The target is a LuxR family regulatory protein from Thermoanaerobacteraceae.

Target sequence: MIIKLLAEKIATEYEKIVKEKEINEIKILALEVKGYRELNIAEALGIEVVTVRYHKIKIVEKLGLENIKEAVIKAIKLVLVNFD

Starting nanobody, numbered sequentially rather than by an antibody scheme: QVQLVESGGGVVQTGDSLMLSCTVSGHTSSIGAIGWFRQTPRKQREFVAAIFWSMDKAIYGNSVKGRFTVSRDNAKNMVYLRMNSLKPEDTAVYFCAVIRDDGDYGLGERYFDYWGQGTQVTVSS

Predicted starting complex, target first:
């Protein structure tokens, strides 16, 4: 419940920044915040690992960052700031 | 290990096109993606573009989006960077580099394990 609500808030903040809705990027970012490993993300979404990697790099590129860890940190900070 | 050799650099005029090649050899089964970076003497290496080895998907830096195209030919172990509408600010040494398939993926230079020696591109006004 709480983790699902966090994922929904992350999706909202991501869409505000990138100004588009890309479902796989949203789902992948939310799973990264939950600490899922790449293989488990692929299994959860029913896609290939290389497709997960592509979407992770797209998230990073769209946010103007260097890696997915920075994207996760940014997502968490945005949720915390806007939740208050 | 993986070896990378860039070629195709040279001196061109503003508005020209140029195509760089990256020849890949060695343990190519370990390649996740091939990227292009560029460096001027006063700056850190800047991400230009990358392409996945196992799929025809590419990522572009904002400064080159719409002007540059990266492509691959796995049968020839080659990656190409087609640079259109070149500007003086594109003047740099261009490097190709590899992310391993089992490595951490990122756009910063620290995520790339193997690097070529670079090829100079100079764009005159």
């Amino acid at each position: 419940m709480i983790i699902k609500l966090l994922a929904e808030k992350i999706a909202t903040e991501y869409e505000k920044i990138v100004k588009e809705k890309e479902i796989n990027e949203i789902k992948i970012l939310a799973l990264e915040v939950k600490g899922y490993r790449e293989l488990n993300i692929a299994e959860a979404l029913g896609i290939e690992v290389v497709t997960v990697r592509y979407h992770k790099i797209k998230i990073v590129e769209k946010l103007g960052l260097e890696n997915i860890k920075e994207a996760v940190i940014k997502a968490i900070k945005l949720v915390l700031v806007n939740f208050d | 290990q993986v070896q990378l050799v860039e070629s195709g650099g040279g001196v061109v005029q503003t508005g020209d096109s140029l195509m760089l090649s990256c020849t890949v050899s060695g343990h190519t089964s370990s390649i996740g993606a091939i990227g292009w970076f560029r460096q001027t003497p006063r700056k850190q290496r800047e991400f230009v573009a990358a392409i996945f080895w196992s799929m025809d998907k590419a990522i572009y830096g904002n400064s080159v989006k719409g002007r540059f195209t990266v492509s691959r030919d796995n049968a020839k172990n080659m990656v190409y960077l087609r640079m259109n509408s070149l500007k003086p600010e594109d003047t740099a040494v261009y490097f190709c580099a590899v992310i391993r398939d089992d490595g951490d993926y990122g756009l910063g230079e620290r995520y790339f394990d193997y690097w070529g020696q670079g090829t100079q591109v100079t764009v005159s006004s």

All structures and binding effects here are computed with a model, not measured.

## Step 1: Positions 105 and 107

What does Y105S/L107I do in the binder's CDR3 loop?

Predicted affinity decreases sharply, so the starting nanobody remains the working design. Binder Y105 lies against target R53 and I57. Binder L107 rests on target I57, V60 and E61, and its backbone hydrogen-bonds to that of target E66. The variant cannot be placed reliably on the target. Losing the ring or moving the side-chain branch may spoil the fit around I57, but neither swap is tested alone.

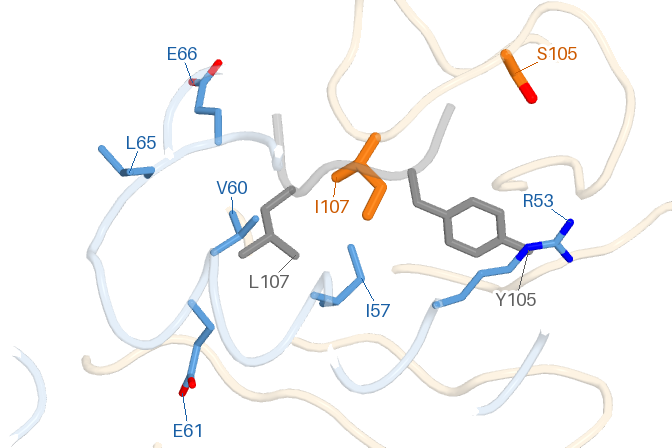
Y105S/L107I overlaid on the earlier pose, with old side chains gray, new ones orange, and target residues, including R53, I57, V60 and E61, blue. In every panel, a dashed line is a polar contact in that particular model; some don't hold up in repeat predictions, and the text doesn't count them.

## Step 2: Position 106

What happens when G106Y puts a ring between those two CDR3 residues?

The swap is expected to hurt badly and is dropped. Binder G106 only grazes target I57, E66 and N67, and with tyrosine the model finds no dependable binding arrangement. In these surroundings, the loop may lack the room or shape for a large side chain.

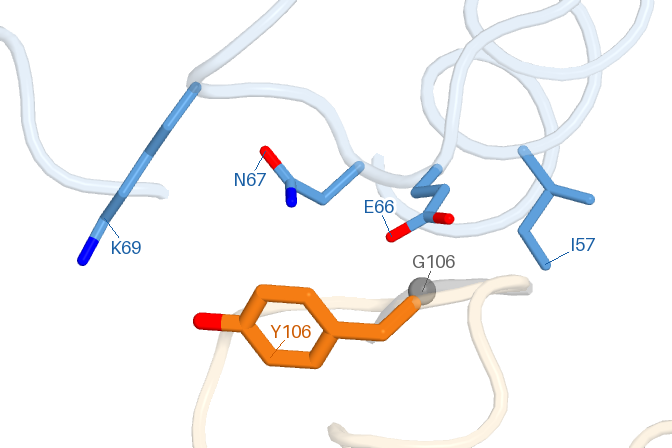
G106Y beside target I57, E66, N67 and K69.

## Step 3: Position 52

How does F52Y, which adds a hydroxyl in CDR2, affect the complex?

It is predicted to destabilize the complex severely, so phenylalanine stays. Binder F52 nestles against V50, R53 and Y54 on a target helix, whereas the tyrosine variant has no clear placement. Burying a hydroxyl without a hydrogen-bond partner is costly, which could be the trouble here.

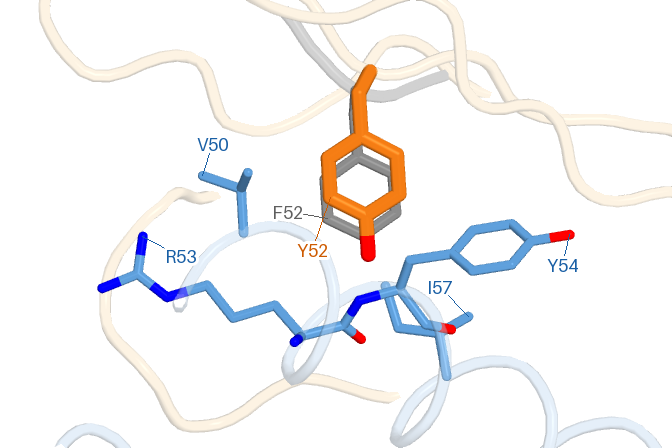
F52Y with target V50, R53, Y54 and I57.

## Step 4: Positions 34 and 103

What comes of changing CDR1 and CDR3 together with I34E/G103S?

Predicted affinity decreases, and neither swap is kept. Neither original residue touches the target consistently, and the variant's binding mode is uncertain, so contacts do not explain the result. A new charge at 34 or lost flexibility at 103 might disturb the nanobody's own structure.

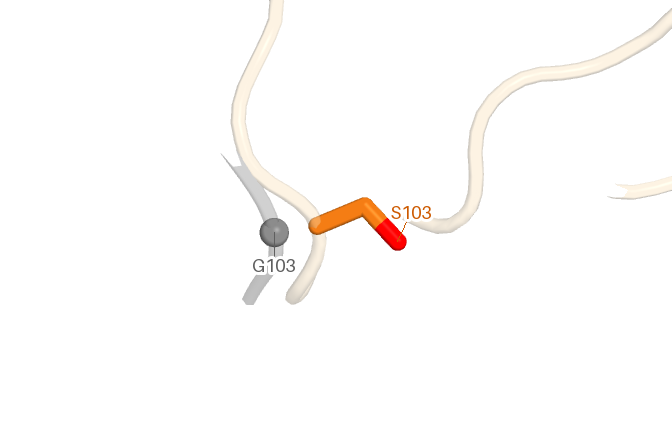
The G103S swap, with no target residue near enough to be drawn.

## Step 5: Position 111

How does the design fare when Y111R trades a CDR3 ring for a positive charge?

A large loss of affinity is predicted, and the working design keeps Y111. That tyrosine both leans on target N67 and hydrogen-bonds to it. Arginine yields no trustworthy complex, perhaps because it cannot reproduce the same pairing of ring and hydroxyl.

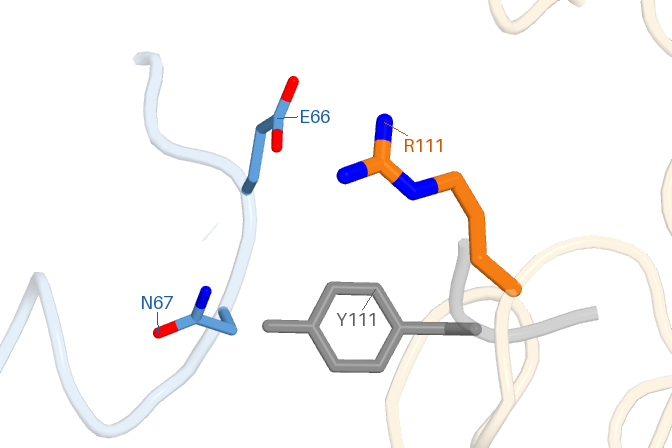
Y111R overlaid on the earlier pose, near target E66 and N67.

## Step 6: Position 57

What is the effect of K57F in CDR2?

It is expected to hurt greatly and is set aside. Binder K57 lies along target Y54, as lysine's long chain often does with aromatic rings. Phenylalanine could in principle stack there, yet the model cannot settle on a bound position. Lysine's flexibility or positive charge may matter.

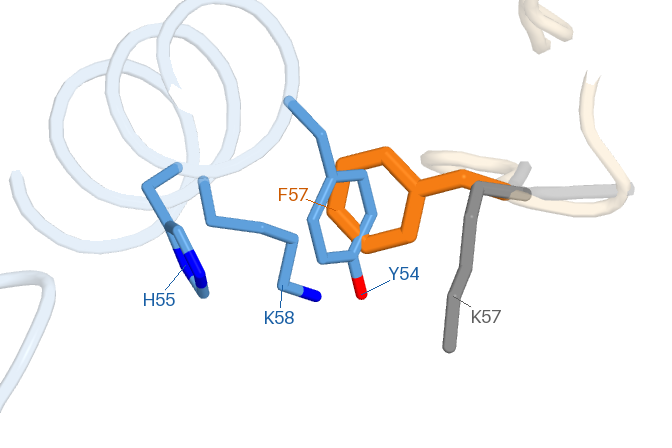
K57F overlaid on the earlier pose, with target Y54, H55 and K58.

## Step 7: Position 101

What does lengthening a CDR3 acid with D101E do?

Predicted affinity increases, and E101 enters the working design. Binder D101 makes a backbone hydrogen bond with target R53. Glutamate keeps that bond and adds a salt bridge to the same arginine. Its extra methylene probably brings the negative charge within reach of R53's positive tip.

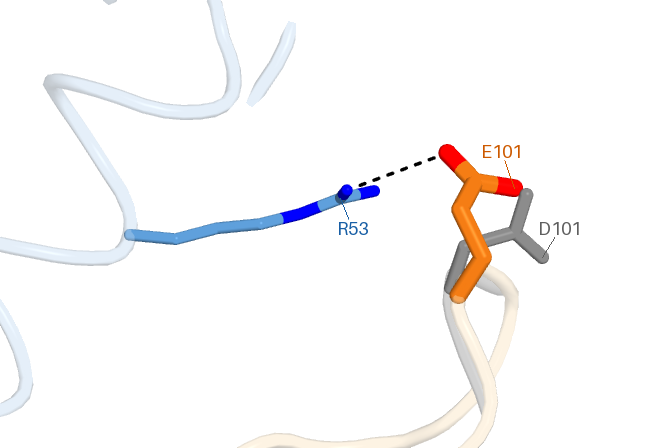
D101E next to target R53.

## Step 8: Position 106

With E101 in place, how does G106Y fare?

The swap is predicted to destabilize the complex strongly and is not adopted. Binder G106 brushes target I57 and E66, while the tyrosine variant has no credible docking. The change at binder position 101 apparently does little to accommodate the ring.

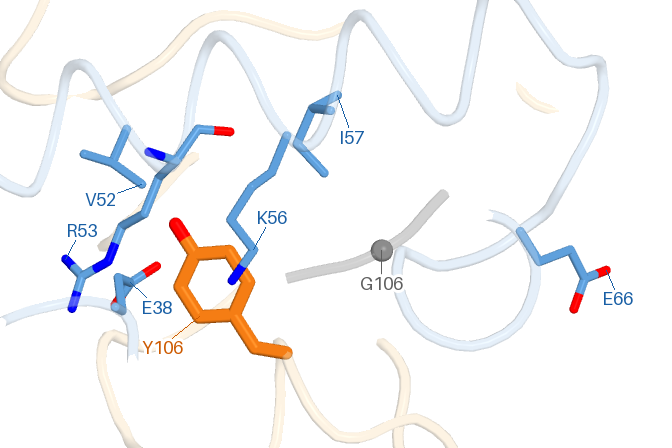
G106Y overlaid on the earlier pose, among target residues including R53, K56, I57 and E66.

## Step 9: Position 111

What if Y111W enlarges this CDR3 aromatic?

Predicted affinity falls steeply, so tyrosine remains. Binder Y111 sits against target N67 and hydrogen-bonds to it, but no reliable contacts emerge for tryptophan. The indole is bulkier and places its donor differently, suggesting that aromatic character alone is not enough.

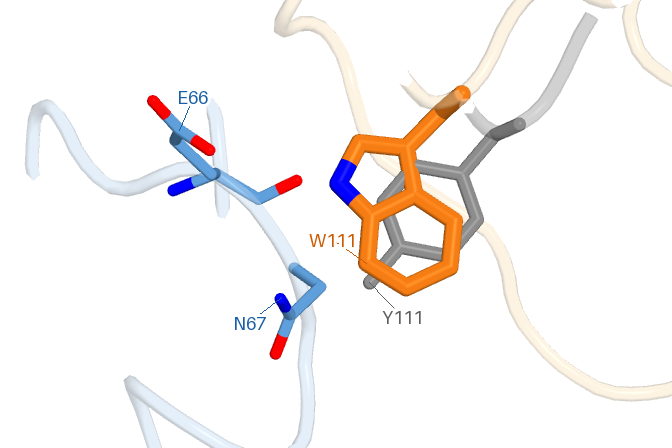
Y111W beside target E66 and N67.

## Step 10: Position 107

How does the unbranched side chain of L107M affect CDR3's fit?

This swap is expected to hurt considerably and is discarded. Binder L107 covers target I57, V60 and E61 while pairing backbones with target E66. With methionine, the complex is poorly defined. It is similarly hydrophobic, but its floppier chain may fill the patch less snugly.

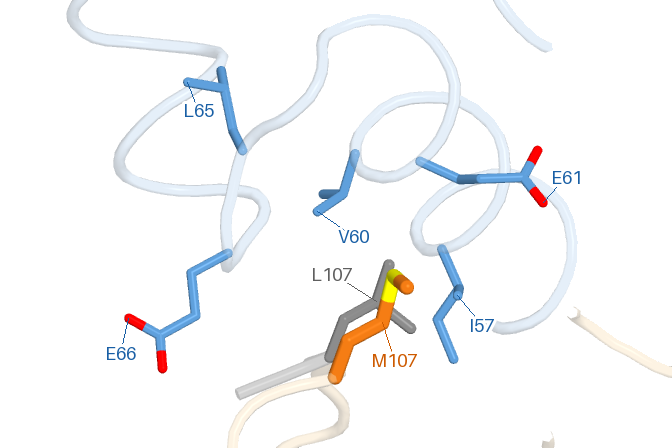
L107M with target I57, V60, E61, L65 and E66.

## Step 11: Position 107

And what about L107V at the same site?

The model predicts a far less stable complex, and leucine is retained. Valine gives no convincing counterpart to leucine's contacts with target I57, V60, E61 and E66. Being shorter and branched nearer the backbone, it may miss the helix surface. Together with L107M, this points to a need for leucine's shape.

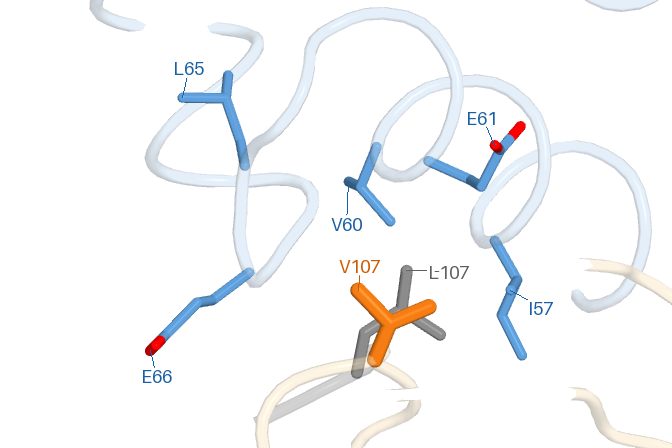
L107V with target I57, V60, E61, L65 and E66.

## Step 12: Positions 107 and 111

What follows from the CDR3 pair L107T/Y111F?

Predicted affinity decreases greatly, and both swaps are left behind. Threonine shortens the side chain facing target I57 and V60 and makes it polar, while phenylalanine lacks a hydroxyl to offer target N67. The variant cannot be positioned with any certainty, and the two effects cannot be separated.

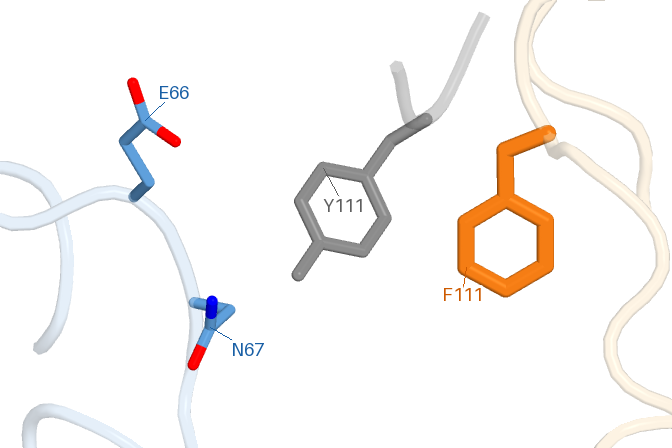
The Y111F swap overlaid on the earlier pose, near target E66 and N67.

## Step 13: Position 58

What happens when A58P constrains the CDR2 backbone?

Predicted affinity is essentially unchanged, so the working design keeps alanine. Either residue only skims target Y54. A backbone hydrogen bond appears between binder Y60 and target E61, but it brings no clear net benefit.

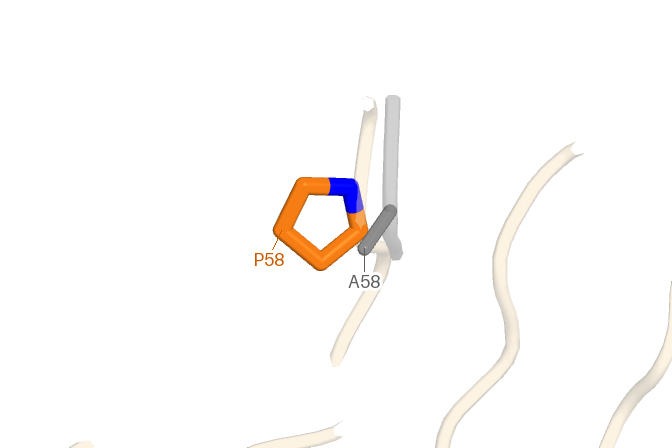
A58P, with no target residue near enough to be drawn.

## Step 14: Position 55

How does M55I, an exchange of hydrophobic residues in CDR2, turn out?

It is expected to help, and I55 joins E101 in the working design. Both side chains rest on target V50. Elsewhere, binder framework residue K65 comes close to target K58, an ordinarily unfavorable pairing of like charges. The contacts therefore do not explain the gain, though the stiffer isoleucine may fit V50 more neatly.

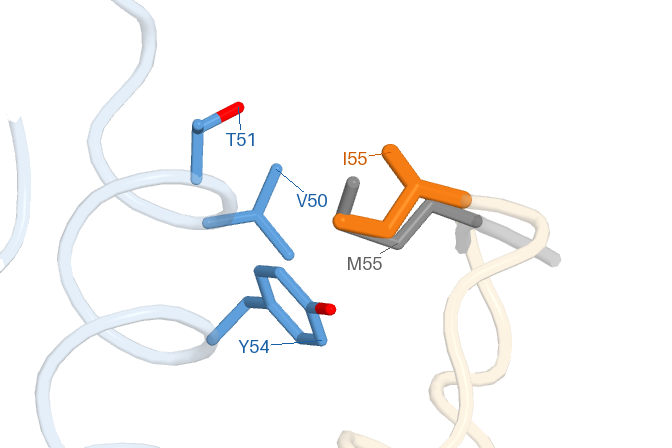
M55I near target V50, T51 and Y54.

## Step 15: Position 106

What does G106Y do in a binder carrying both I55 and E101?

Predicted affinity drops heavily, and the working design is unchanged. Glycine's glancing contact with target I57 and E66 gives way to a complex the model cannot resolve. These surroundings, too, seem unable to seat the ring.

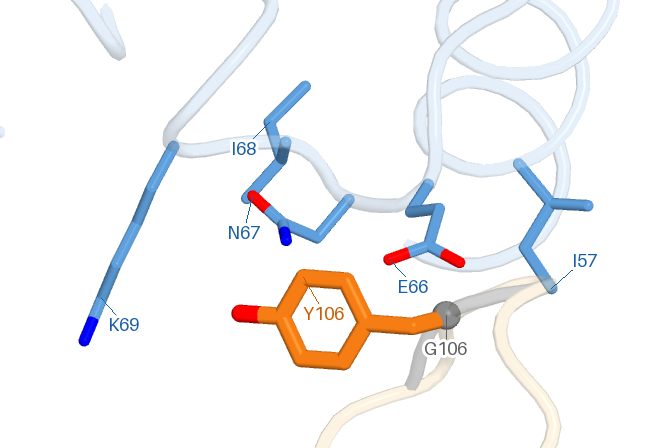
G106Y with target I57, E66, N67, I68 and K69.

## Step 16: Positions 33 and 106

What results from A33L/G106Y, which pairs that swap with one in CDR1?

The pair is predicted to stabilize the complex, and both swaps are carried forward. Where glycine only grazed target I57 and E66, binder Y106 lies against target V60, N67 and I68 and hydrogen-bonds to the I68 backbone. Binder A33 has no lasting target contact, and L33 just reaches target I57. Binder F52 also gains contact with I57. Meanwhile, binder I59 loses target K58 and E61, and binder K65 is no longer near K58.

Only A33L separates this variant from the previous one, so leucine is what makes the tyrosine acceptable, possibly by shifting the loops or the binder's seating. Its effect without Y106 is untested.

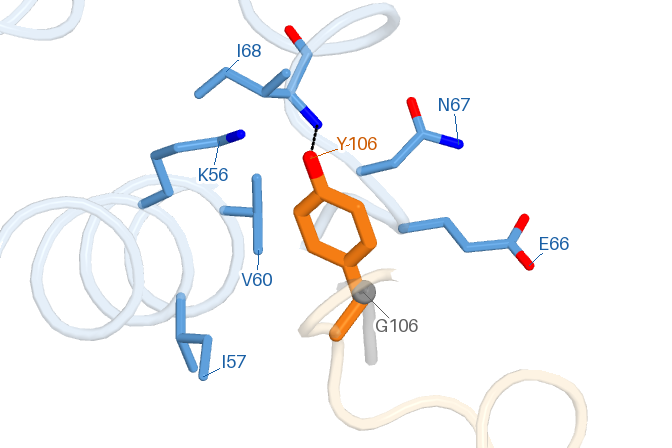
G106Y in the paired variant, with target K56, I57, V60, E66, N67 and I68.

## Step 17: Position 57

How does reversing a CDR2 charge with K57D play out?

It is expected to hurt severely, so lysine stays. Binder K57 still runs along target Y54, whereas the aspartate variant has no well-defined bound position. Since phenylalanine also fares poorly, this site probably favors a long, flexible, positive side chain.

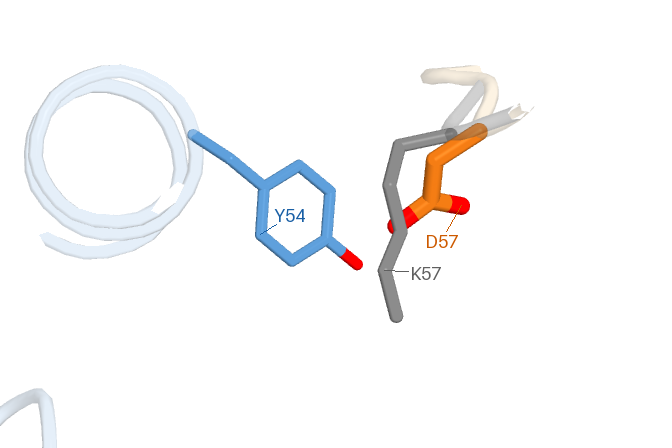
K57D overlaid on the earlier pose, beside target Y54.

## Step 18: Position 101

What changes when E101Q replaces the CDR3 acid with an amide?

Predicted affinity holds about level, and E101 is kept. The salt bridge to target R53 dwindles to a faint touch with glutamine, so the contacts do not account for the tie. Length, which glutamate and glutamine share, may matter more here than charge, which cautions against crediting step 7 to the salt bridge alone.

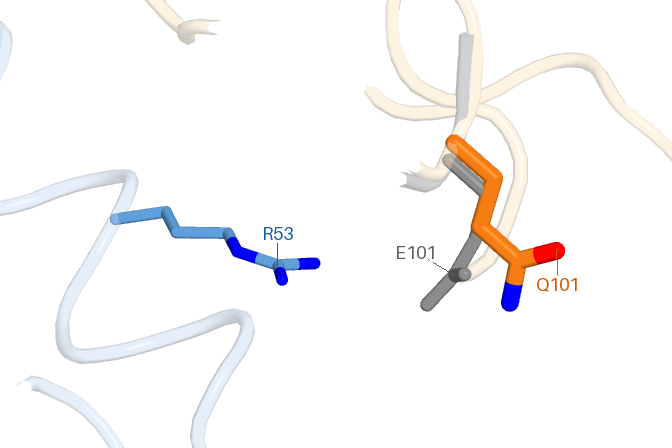
E101Q next to target R53.

## The resulting design

Which design comes out best overall?

It carries A33L/M55I/D101E/G106Y. Its predicted binding is far better than the starting nanobody's, although the modelled interface is only moderately certain.

Final sequence: QVQLVESGGGVVQTGDSLMLSCTVSGHTSSIGLIGWFRQTPRKQREFVAAIFWSIDKAIYGNSVKGRFTVSRDNAKNMVYLRMNSLKPEDTAVYFCAVIREDGDYYLGERYFDYWGQGTQVTVSS

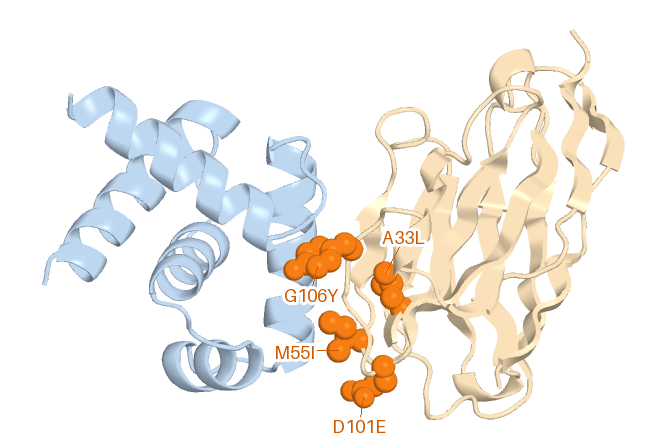
The whole final complex, with the target pale blue, the binder pale orange and the side chains changed by A33L/M55I/D101E/G106Y as orange spheres.

What does this target want from a binder?

The predictions favor closely fitted side chains along the target's helical face from V50 to E61. In CDR2, F52 spans target V50, R53, Y54 and I57, while isoleucines at 55 and 59 add hydrophobic cover and K57 lies along target Y54. In CDR3, aromatic Y105 meets target R53 and I57, and L107 meets target I57 and E61. Binder position 101, facing target R53, does about equally well with glutamate or glutamine.

At the adjoining target loop, the favored design has binder R110 in a salt bridge with target E66, a contact no swap tests, and binder Y111 hydrogen-bonded to target N67. Tyrosine at binder position 106 extends the interface to target I68, but is favored only alongside binder L33.

The predictions argue against a hydroxyl on binder F52, phenylalanine or aspartate at 57, methionine or valine at 107, and arginine or tryptophan at 111. Even conservative swaps at 52, 107 and 111 are expected to hurt, so matching shape appears to matter as much as matching chemical class.